# Antibody mutations against a Brevibacillus nucleotidyltransferase domain-containing protein

The target was a nucleotidyltransferase domain-containing protein from Brevibacillus, possibly just one domain of it. Its site combined an N-terminal helix, a second helix and neighbouring loops, a surface rich in charged and polar side chains.

Target sequence: MHRQSIMNRIEQDLLKDSNILSVFYGGSIGNQNTDLHSDIDLRIVVKDEFYEEYLALKKQRAKNWGNVLFYEDDPLANYSVAHFSSFIKVDSFYYRAEDMQPSMVTS

Starting antibody Fv: VH: EVKLEESGGGLVQPGGSMKLSCVASGFTFKDYVMNWVRQSPEKGLEWVAEIYNPRSKIGTHYAESVKGRFTISRDDSKSSVYLQMNNLRPEDTGIYYCTREEGLLLDYWGQGTLVTVSA VL: DIVLTQSPASLAVSLGQRATISCRASESDEDEEPPPVNWFQQKPGQPPKLLIYSTSVLKSGVPARFSGSGSGTDFSLNIHPMEEDDIAMYFCQQSDLNSYTFGGGTKLEIK

This is the structural model for those sequences.
């Protein structure tokens, strides 16, 4: 299954990243801008000192997970939307640790 | 500067045991997934084992060819990763590299330590 | 399991010309999304060094004369212009669930 293979690759990639504090999936109605046809809604909490670097490379990161056909995103936004050759759509949101409640940060 | 230094290789008889060590510096060792990869003329580059950072609570994984014989471990207070190799076979001969992993990328490698399994 | 087949096994290229190395991935019954490919360089007496990740992204500090491309099961590494410093073995690599697969390698020499 394409969706599951992408999710597996996302998890392997992000769980092996030393600067990522927490990863979780969104499913809330709060993701209304990209949510209606999103197959995967991904939330990534990054160490504060690396946040800007990760945000600058947000599109590049999605290439670790599969063959990306195109992106739809605002360069200034804290998210990226990647469309894979399998027609799976992944929304990736990036947060600083300081932007989150303590209970959402894994240690 | 990221630096990885392997040690502990040498000559060993089939069925014997050997423990490899790798000392790391230049990064926060406890946050990284670490791997062993070996290289031989016959099989080229071959992944051997990985050990996740402790915070992930995932643990270890092994190549099928070494499962049950090899054990990867780490000591974060010494910034070190180890490979205990038991019941060694001639096909385990090769240069053993310690590698750091960032995401799915084996981004830094040590110089390697030679293991020769021969009668 | 993934099998990576590199070709050619050995390649000689004149200084300043283009070197092209191919990597073909086998298809997996479980993997419908094609994984990307990484490329490593190994100079004599040295460990492998990561050059390219995610098929086409150059690692920091890698010269722009290196490039990667491909999709699906067919990938390539290009070096143009070929320089003496590029004499090495080159390996493609793919990751699968909790494992890593390397190609057999391509030896690149000056013609």
């Amino acid at each position: 299954m394409h969706r599951q293979s992408i999710m597996n690759r996302i998890e392997q990639d992000l769980l092996k990243d030393s600067n990522i504090l927490s990863v979780f999936y969104g499913g809330s109605i709060g993701n209304q801008n990209t949510d209606l046809h999103s197959d995967i809604d991904l939330r990534i909490v990054v160490k504060d000192e690396f946040y800007e670097e990760y945000l600058a490379l947000k599109k590049q990161r999605a290439k670790n997970w599969g063959n990306v056909l195109f992106y739809e995103d605002d360069p200034l936004a804290n998210y990226s939307v990647a469309h894979f050759s399998s027609f799976i759509k992944v929304d990736s949101f990036y947060y600083r640790a300081e932007d989150m409640q303590p209970s959402m940060v894994t240690s | 500067e990221v630096k990885l230094e392997e040690s502990g290789g040498g000559l060993v008889q089939p069925g014997g045991s050997m423990k490899l060590s790798c000392v790391a510096s230049g990064f926060t060792f406890k946050d990284y997934v670490m791997n062993w990869v070996r290289q031989s003329p016959e099989k080229g580059l071959e992944w051997v084992a990985e050990i996740y950072n402790p915070r992930s609570k995932i643990g270890t994984h092994y190549a099928e060819s070494v499962k049950g014989r090899f054990t990867i471990s780490r000591d974060d207070s010494k910034s070190s990763v180890y490979l205990q190799m038991n019941n060694l076979r001639p096909e385990d001969t090769g240069i053993y590299y310690c590698t750091r992993e960032e995401g799915l990328l084996l981004d830094y490698w040590g110089q390697g330590t030679l293991v020769t399994v021969s009668a | 399991d993934i099998v990576l087949t590199q070709s050619p096994a050995s390649l000689a290229v004149s200084l300043g010309q283009r070197a092209t190395i191919s990597c073909r991935a086998s298809e997996s019954d479980e993997d419908e999304e094609p994984p990307p490919v990484n490329w490593f360089q190994q100079k004599p007496g040295q460990p492998p060094k990561l050059l390219i990740y995610s098929t086409s992204v150059l690692k920091s500090g890698v010269p722009a004369r290196f490039s990667g491309s491909g999709s699906g099961t067919d990938f390539s590494l290009n070096i143009h212009p070929m320089e003496e410093d590029d004499i090495a073995m080159y390996f493609c690599q793919q990751s699968d669930l909790n494992s890593y697969t390397f190609g057999g390698g391509t030896k690149l020499e000056i013609k």

Residues are numbered sequentially along each chain, without an antibody numbering scheme. All structures and binding effects here were computed, and none is an experimental finding. Each trial was built on, and compared with, the best design up to that point, called the reference.

## CDR-H3 and the end of the N-terminal helix

Under heavy-chain Glu102Gln + light-chain Val57Thr, predicted affinity rose. Heavy-chain Glu102 had placed a negative charge beside target Asp17. The neutral glutamine hydrogen-bonded to Asp17, kept the bonds to target Ser18 and added one to target Tyr54. Light-chain Thr57 only grazed target Gln60, where valine had packed. Relief of charge repulsion was the likeliest explanation, although neither mutation was tested alone. Both entered the reference.

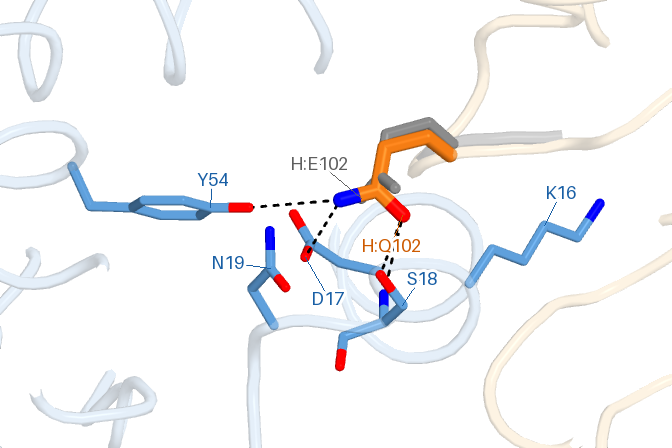
Heavy-chain Glu102Gln is shown with the old side chain gray, the new one orange, and target residues including Asp17, Ser18 and Tyr54 blue. Each close-up shows one of several predicted models, with close polar atoms joined by dashes; only those that persist from model to model count as bonds in the text.

For heavy-chain Tyr52Asn + Leu104Gln, the computed consequence for complex formation was a large loss. Tyr52, in CDR-H2, had rested against target Lys16 and hydrogen-bonded to target Gln12, while Leu104 had covered target Gln12 and Asp13. The variant could not be placed reliably, so its contacts were unknown. Trading two packing side chains for polar amides plausibly removed too much nonpolar surface, and the reference stayed.

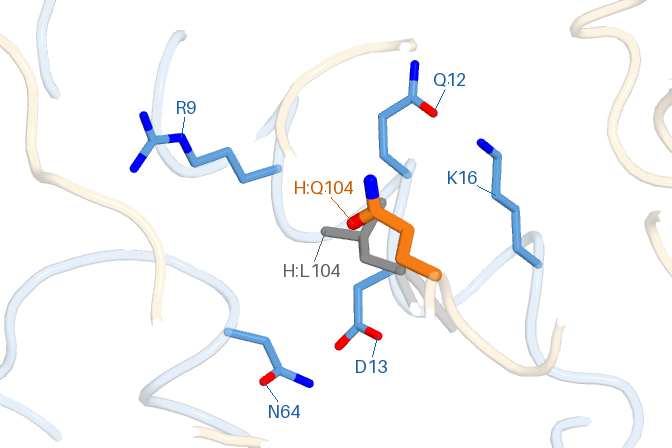
Heavy-chain Leu104Gln is shown with target Gln12, Asp13 and Asn64.

The takeaway for heavy-chain Glu101Gln + light-chain Lys59Glu + Asp96Glu was that modelled binding improved. Heavy-chain Gln101 still lay against target Lys16 but gave up the salt bridge. Light-chain position 59 had no steady contact before or after, and light-chain Glu96 just reached target Arg9. Elsewhere, heavy-chain Leu104 gained packing against target Arg9 and Asn64, while heavy-chain Tyr52 lost its bond to target Gln12. These contacts did not clearly explain the gain. All three mutations were carried forward.

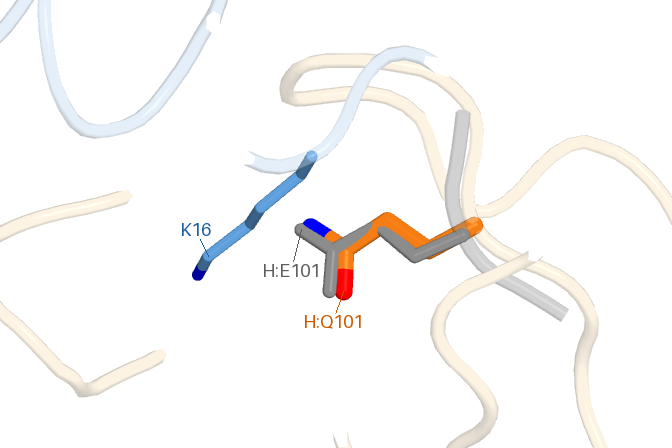
Heavy-chain Glu101Gln is shown with target Lys16.

Under heavy-chain Leu104Arg + light-chain Thr57Ser, expected affinity fell sharply. The leucine had sat among target Arg9, Gln12, Asp13 and Asn64, and the threonine had by then formed a hydrogen bond to target Gln60. No dependable pose emerged. A long, charged arginine may have been hard to fit between the target's helices, though the serine could also have contributed. Neither was kept.

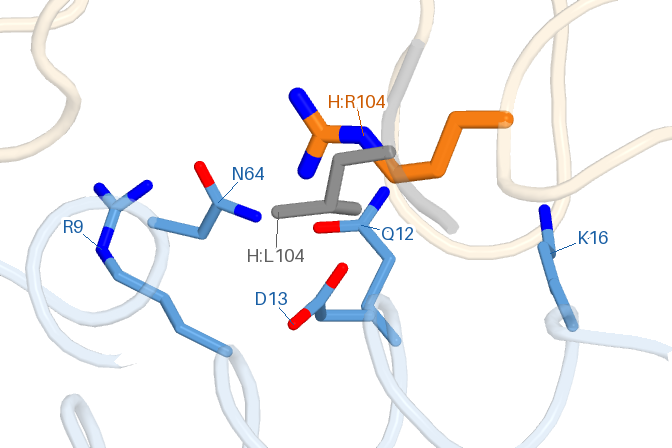
Heavy-chain Leu104Arg is shown with target Arg9, Gln12, Asp13 and Asn64.

## CDR-L1, the target loops and the heavy-chain contacts

For heavy-chain Leu104Val + light-chain Glu32Leu + Glu33Asp + Ser56Asp, the predicted consequence was a gain in binding. The smaller valine kept the leucine's contacts except that with target Arg9. Light-chain position 32 exchanged packing against target Ser5 for a backbone hydrogen bond to target Ser85. Light-chain Asp33 no longer reached target Ile6, but stayed against target Gly66 and Phe84 and bonded to target Ser85 and the Asn67 backbone.

In CDR-L2, Asp56 formed a salt bridge with target Lys63, which serine had scarcely touched. That charge pairing plausibly helped, but its share could not be separated. All four mutations joined the reference.

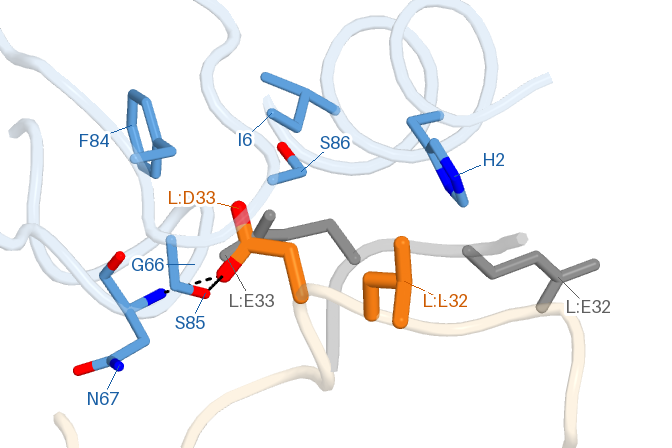
Light-chain Glu32Leu + Glu33Asp is shown with target Gly66, Asn67, Phe84, Ser85 and Ser86.

With light-chain Leu32Val + Asp33Glu, computed binding held roughly steady. Valine leaned on target Ser5, and the backbone bond from that position to target Ser85 disappeared. The longer glutamate reached target Ile6 again and hydrogen-bonded to target Ser85 and Ser86. This pocket appeared to accept either acid, and the reference was unchanged.

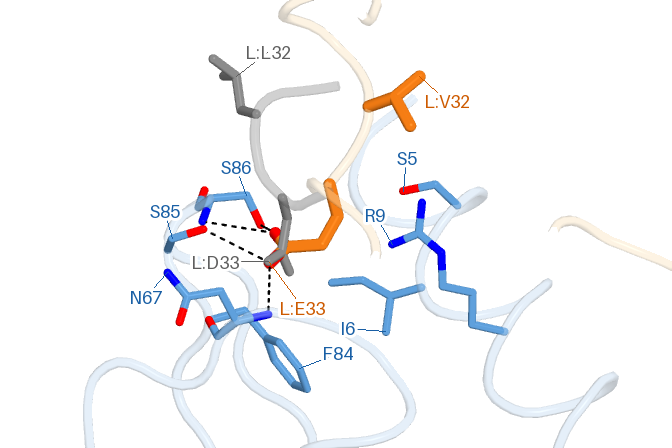
Light-chain Leu32Val + Asp33Glu is shown with target Ser5, Ile6, Ser85 and Ser86.

Under heavy-chain Tyr52Asn + Ile58Tyr + light-chain Leu32Val, predicted affinity moved downward. Heavy-chain Tyr52 had covered target Leu15 and Lys16, whereas asparagine only brushed Lys16, and heavy-chain Gln101 also lost its packing on that lysine. Heavy-chain Tyr58 found no steady partner, and light-chain Val32 met target His2. Since the original isoleucine had hardly touched the target and the valine had been tolerated before, loss of the Tyr52 ring was the main suspect. The set was dropped.

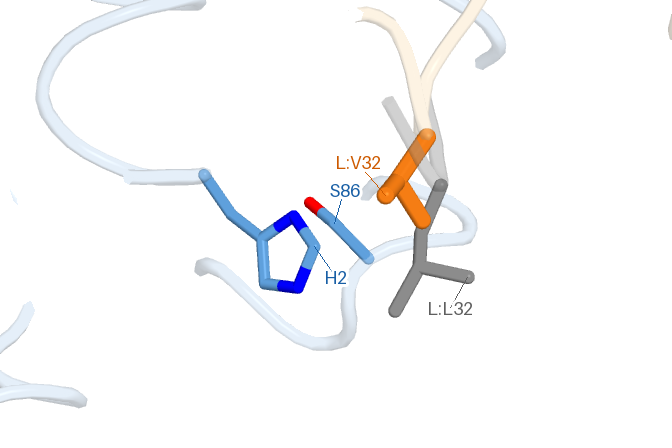
Light-chain Leu32Val is shown with target His2 and Ser86.

Heavy-chain Asp31Glu + Tyr52Leu + light-chain Leu32Val + Asp33Glu brought a large loss in modelled complex formation. The pose shifted. Heavy-chain Glu31 lacked the aspartate's salt bridge to target Lys47, and heavy-chain Leu52 contacted target Lys16 but not Leu15. Light-chain Val32 had no stable contact, while light-chain Glu33 left its pocket and merely skimmed target Gln60. The light-chain pair had been about neutral alone, which implicated the heavy-chain pair, at least in this combination. None was retained.

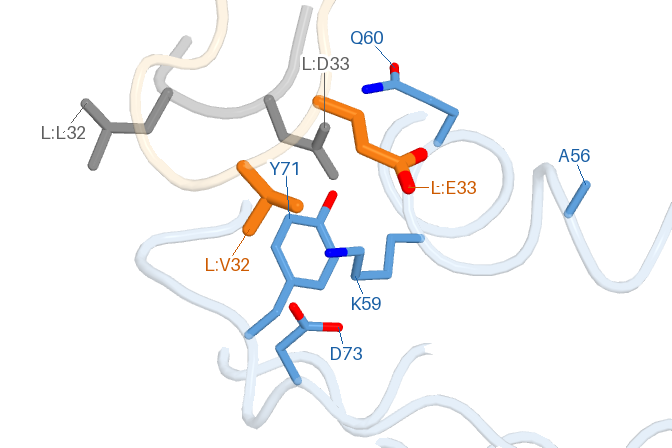
Light-chain Leu32Val + Asp33Glu is shown with target Lys59, Gln60 and Tyr71, with the old binder laid onto the new pose.

## The two helices and the surrounding CDRs

The takeaway for heavy-chain Ser56Glu + Gly103Lys + light-chain Pro35Glu + Thr57Asn was that predicted binding deteriorated severely. Heavy-chain Gly103 had shared a backbone-to-backbone hydrogen bond with target Lys16, while heavy-chain Ser56 had lain at the edge near target Ser107. Light-chain Pro35 and Thr57 had engaged target Arg9 and Gln60, respectively. A lysine may have crowded the close backbone approach that glycine allowed, but the variant gave no trustworthy pose in which to check this. The reference stood.

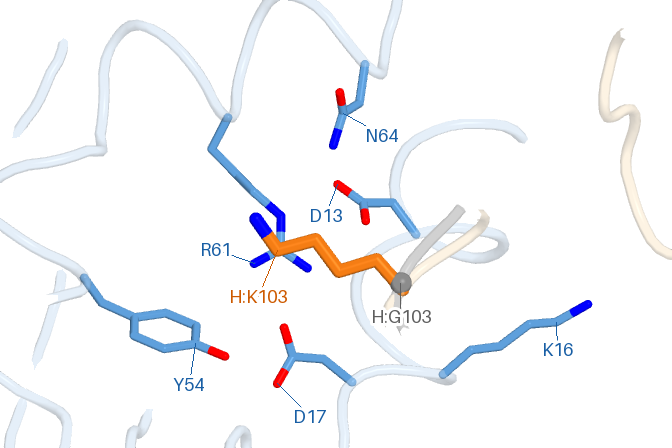
Heavy-chain Gly103Lys is shown with target Asp13, Lys16 and Asp17, with the variant laid onto the earlier design's pose.

Under heavy-chain Val104Thr + light-chain Pro35Gln + Ser54Ile + Leu97Asn, expected affinity hardly moved. Threonine, similar in shape to valine, lost packing against target Gln12 but hydrogen-bonded to target Asn64. Light-chain Gln35 stayed against target Arg9. Light-chain Ile54 traded a hydrogen bond to target Asn64 for broader packing along that helix, while light-chain Asn97 let go of target Asn8, Glu11 and Gln12. The salt bridge to target Lys63 also vanished. Gains and losses may have cancelled, and the mutations were not adopted.

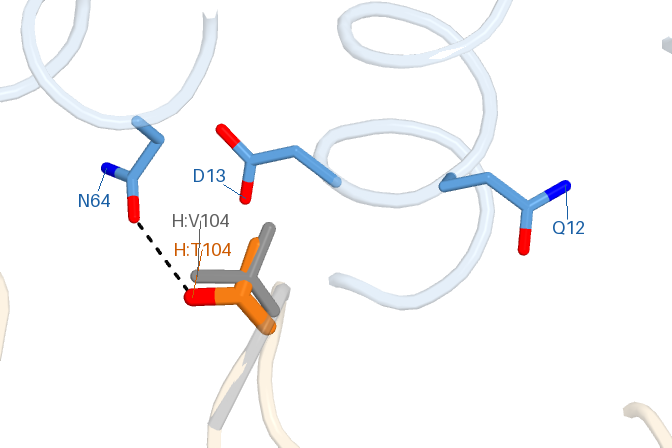
Heavy-chain Val104Thr is shown with target Gln12, Asp13 and Asn64.

For heavy-chain Tyr52Ser + light-chain Tyr100Asp, the computed result was a loss of binding. The heavy-chain ring had covered target Leu15 and Lys16, and the light-chain tyrosine, in CDR-L3, had hydrogen-bonded to target Gln12 and Lys16. Neither replacement held a steady contact, probably because both were too short to enclose the lysine. The reference kept both tyrosines.

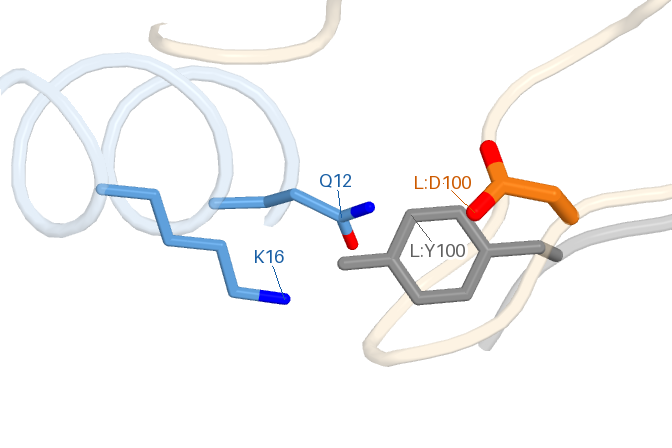
Light-chain Tyr100Asp is shown with target Gln12 and Lys16.

With heavy-chain Val104Thr + light-chain Tyr53Val + Thr57Val, modelled binding deteriorated. The pose changed, and heavy-chain Thr104 lay against target Lys16 and Asp17, away from the valine's former partners. Light-chain framework position 53 lost its faint contact with target Gln60, and light-chain Val57 lacked the hydroxyl to bond to that glutamine. Because the same threonine had appeared in a neutral trial, it could not be blamed alone. The set was discarded.

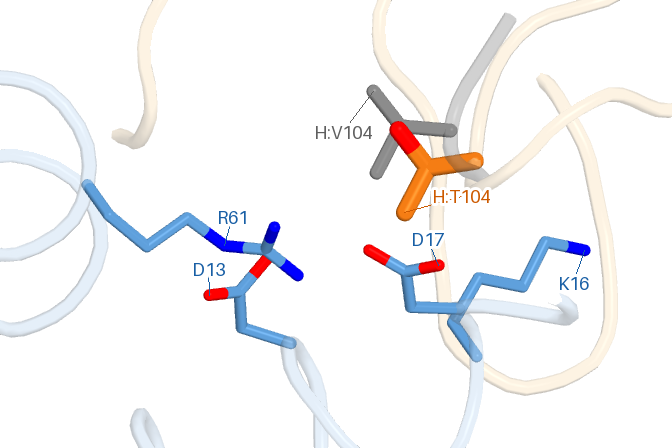
Heavy-chain Val104Thr is shown with target Asp13, Lys16 and Asp17, with the old binder laid onto the new pose.

## The flanks of the site

Under heavy-chain Asp31Glu + Gln102Asn + light-chain Leu32Val, predicted affinity declined. Heavy-chain Glu31 preserved the salt bridge with target Lys47, and light-chain Val32 rested on target His2. Heavy-chain Asn102, however, lost the hydrogen bonds to target Ser18 and only grazed target Lys16 and Asp17. An amide shorter by one methylene apparently could not span the gap. The reference remained.

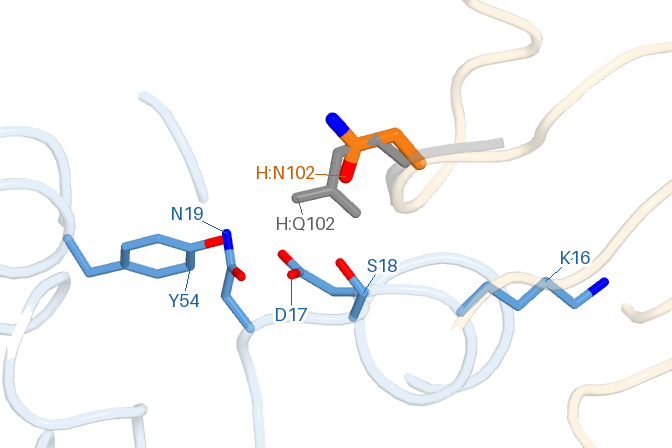
Heavy-chain Gln102Asn is shown with target Lys16, Asp17 and Ser18.

Heavy-chain Tyr52Asn + Ser56Leu led to a loss in computed complex formation. Leu56 picked up packing against target Leu15, but Asn52 made only glancing contact with target Lys16, and heavy-chain Gln101 again came off that lysine. Covering target Leu15 from another position seemed insufficient to replace the tyrosine. Neither mutation was carried forward.

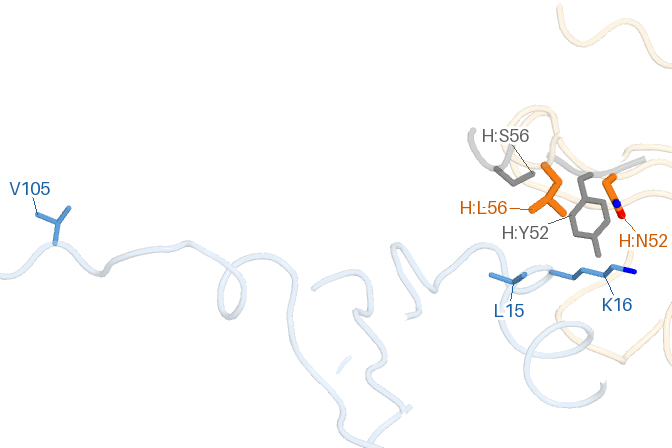
Heavy-chain Tyr52Asn + Ser56Leu is shown with target Leu15, Lys16 and Val105.

The takeaway for heavy-chain Ile58Tyr + light-chain Asp31Glu + Asp33Gly was that expected binding weakened. The new tyrosine had no lasting contact. Light-chain position 31 exchanged a salt bridge with target Arg9 for a backbone bond to target Ser85. Light-chain Gly33 kept its backbone bond to target Arg9 but lost the aspartate's contacts with target Gly66, Asn67 and Phe84 through Ser86. The emptied pocket and the missing salt bridge were both plausible causes, and the set was not kept.

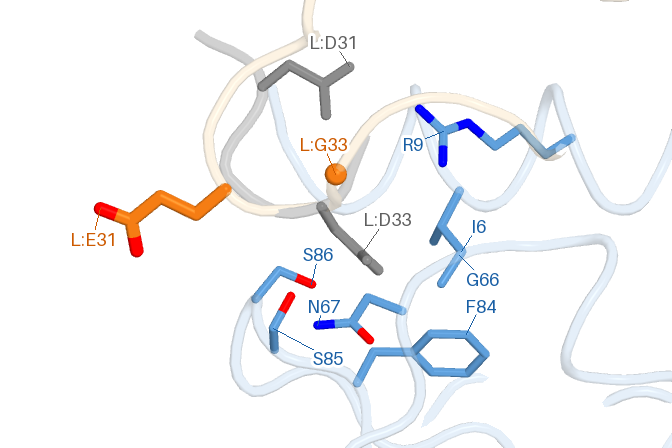
Light-chain Asp31Glu + Asp33Gly is shown with target Arg9, Gly66, Asn67, Phe84 and Ser85.

## The whole interface

The best design carried heavy-chain Glu101Gln + Glu102Gln + Leu104Val and light-chain Glu32Leu + Glu33Asp + Ser56Asp + Val57Thr + Lys59Glu + Asp96Glu. It was predicted to bind far better than the start, and its interface was modelled with confidence.

Final sequence: VH: EVKLEESGGGLVQPGGSMKLSCVASGFTFKDYVMNWVRQSPEKGLEWVAEIYNPRSKIGTHYAESVKGRFTISRDDSKSSVYLQMNNLRPEDTGIYYCTRQQGVLLDYWGQGTLVTVSA VL: DIVLTQSPASLAVSLGQRATISCRASESDEDLDPPPVNWFQQKPGQPPKLLIYSTDTLESGVPARFSGSGSGTDFSLNIHPMEEDDIAMYFCQQSELNSYTFGGGTKLEIK

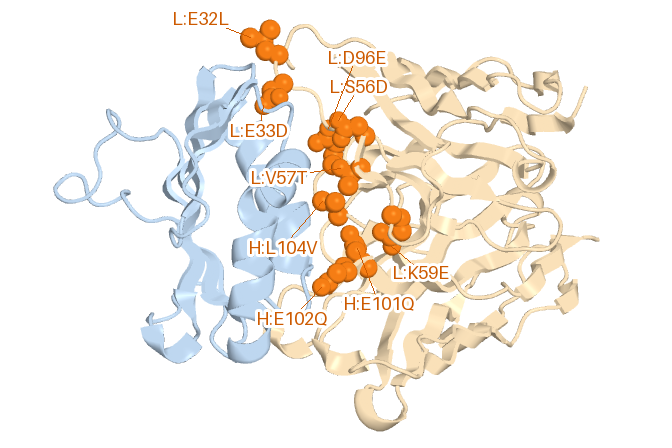
The final complex is shown with the target pale blue, the binder pale orange, and side chains that differ from the start as orange spheres.

Because mutations came in groups, preferences at single positions remained inferences. The predictions favored enclosing target Lys16 with heavy-chain Tyr52 and light-chain Tyr100, a salt bridge from heavy-chain Glu50, and the backbone of heavy-chain Gly103. Beside target Asp17 and Ser18, they favored a neutral side chain with glutamine's reach at heavy-chain 102. Heavy-chain 104 suited valine or leucine between the helices, with mixed results for threonine.

On the light-chain side, the predictions favored either acid at 33 for the pocket around target Phe84, aspartates at 31 and 56 facing target Arg9 and Lys63, and threonine at 57 beside target Gln60. The changes they argued against were replacing the tyrosines around target Lys16 with smaller residues, stripping the side chain from light-chain 33, placing an acid or a shorter amide at heavy-chain 102, and putting long polar or charged side chains at heavy-chain 103 or 104.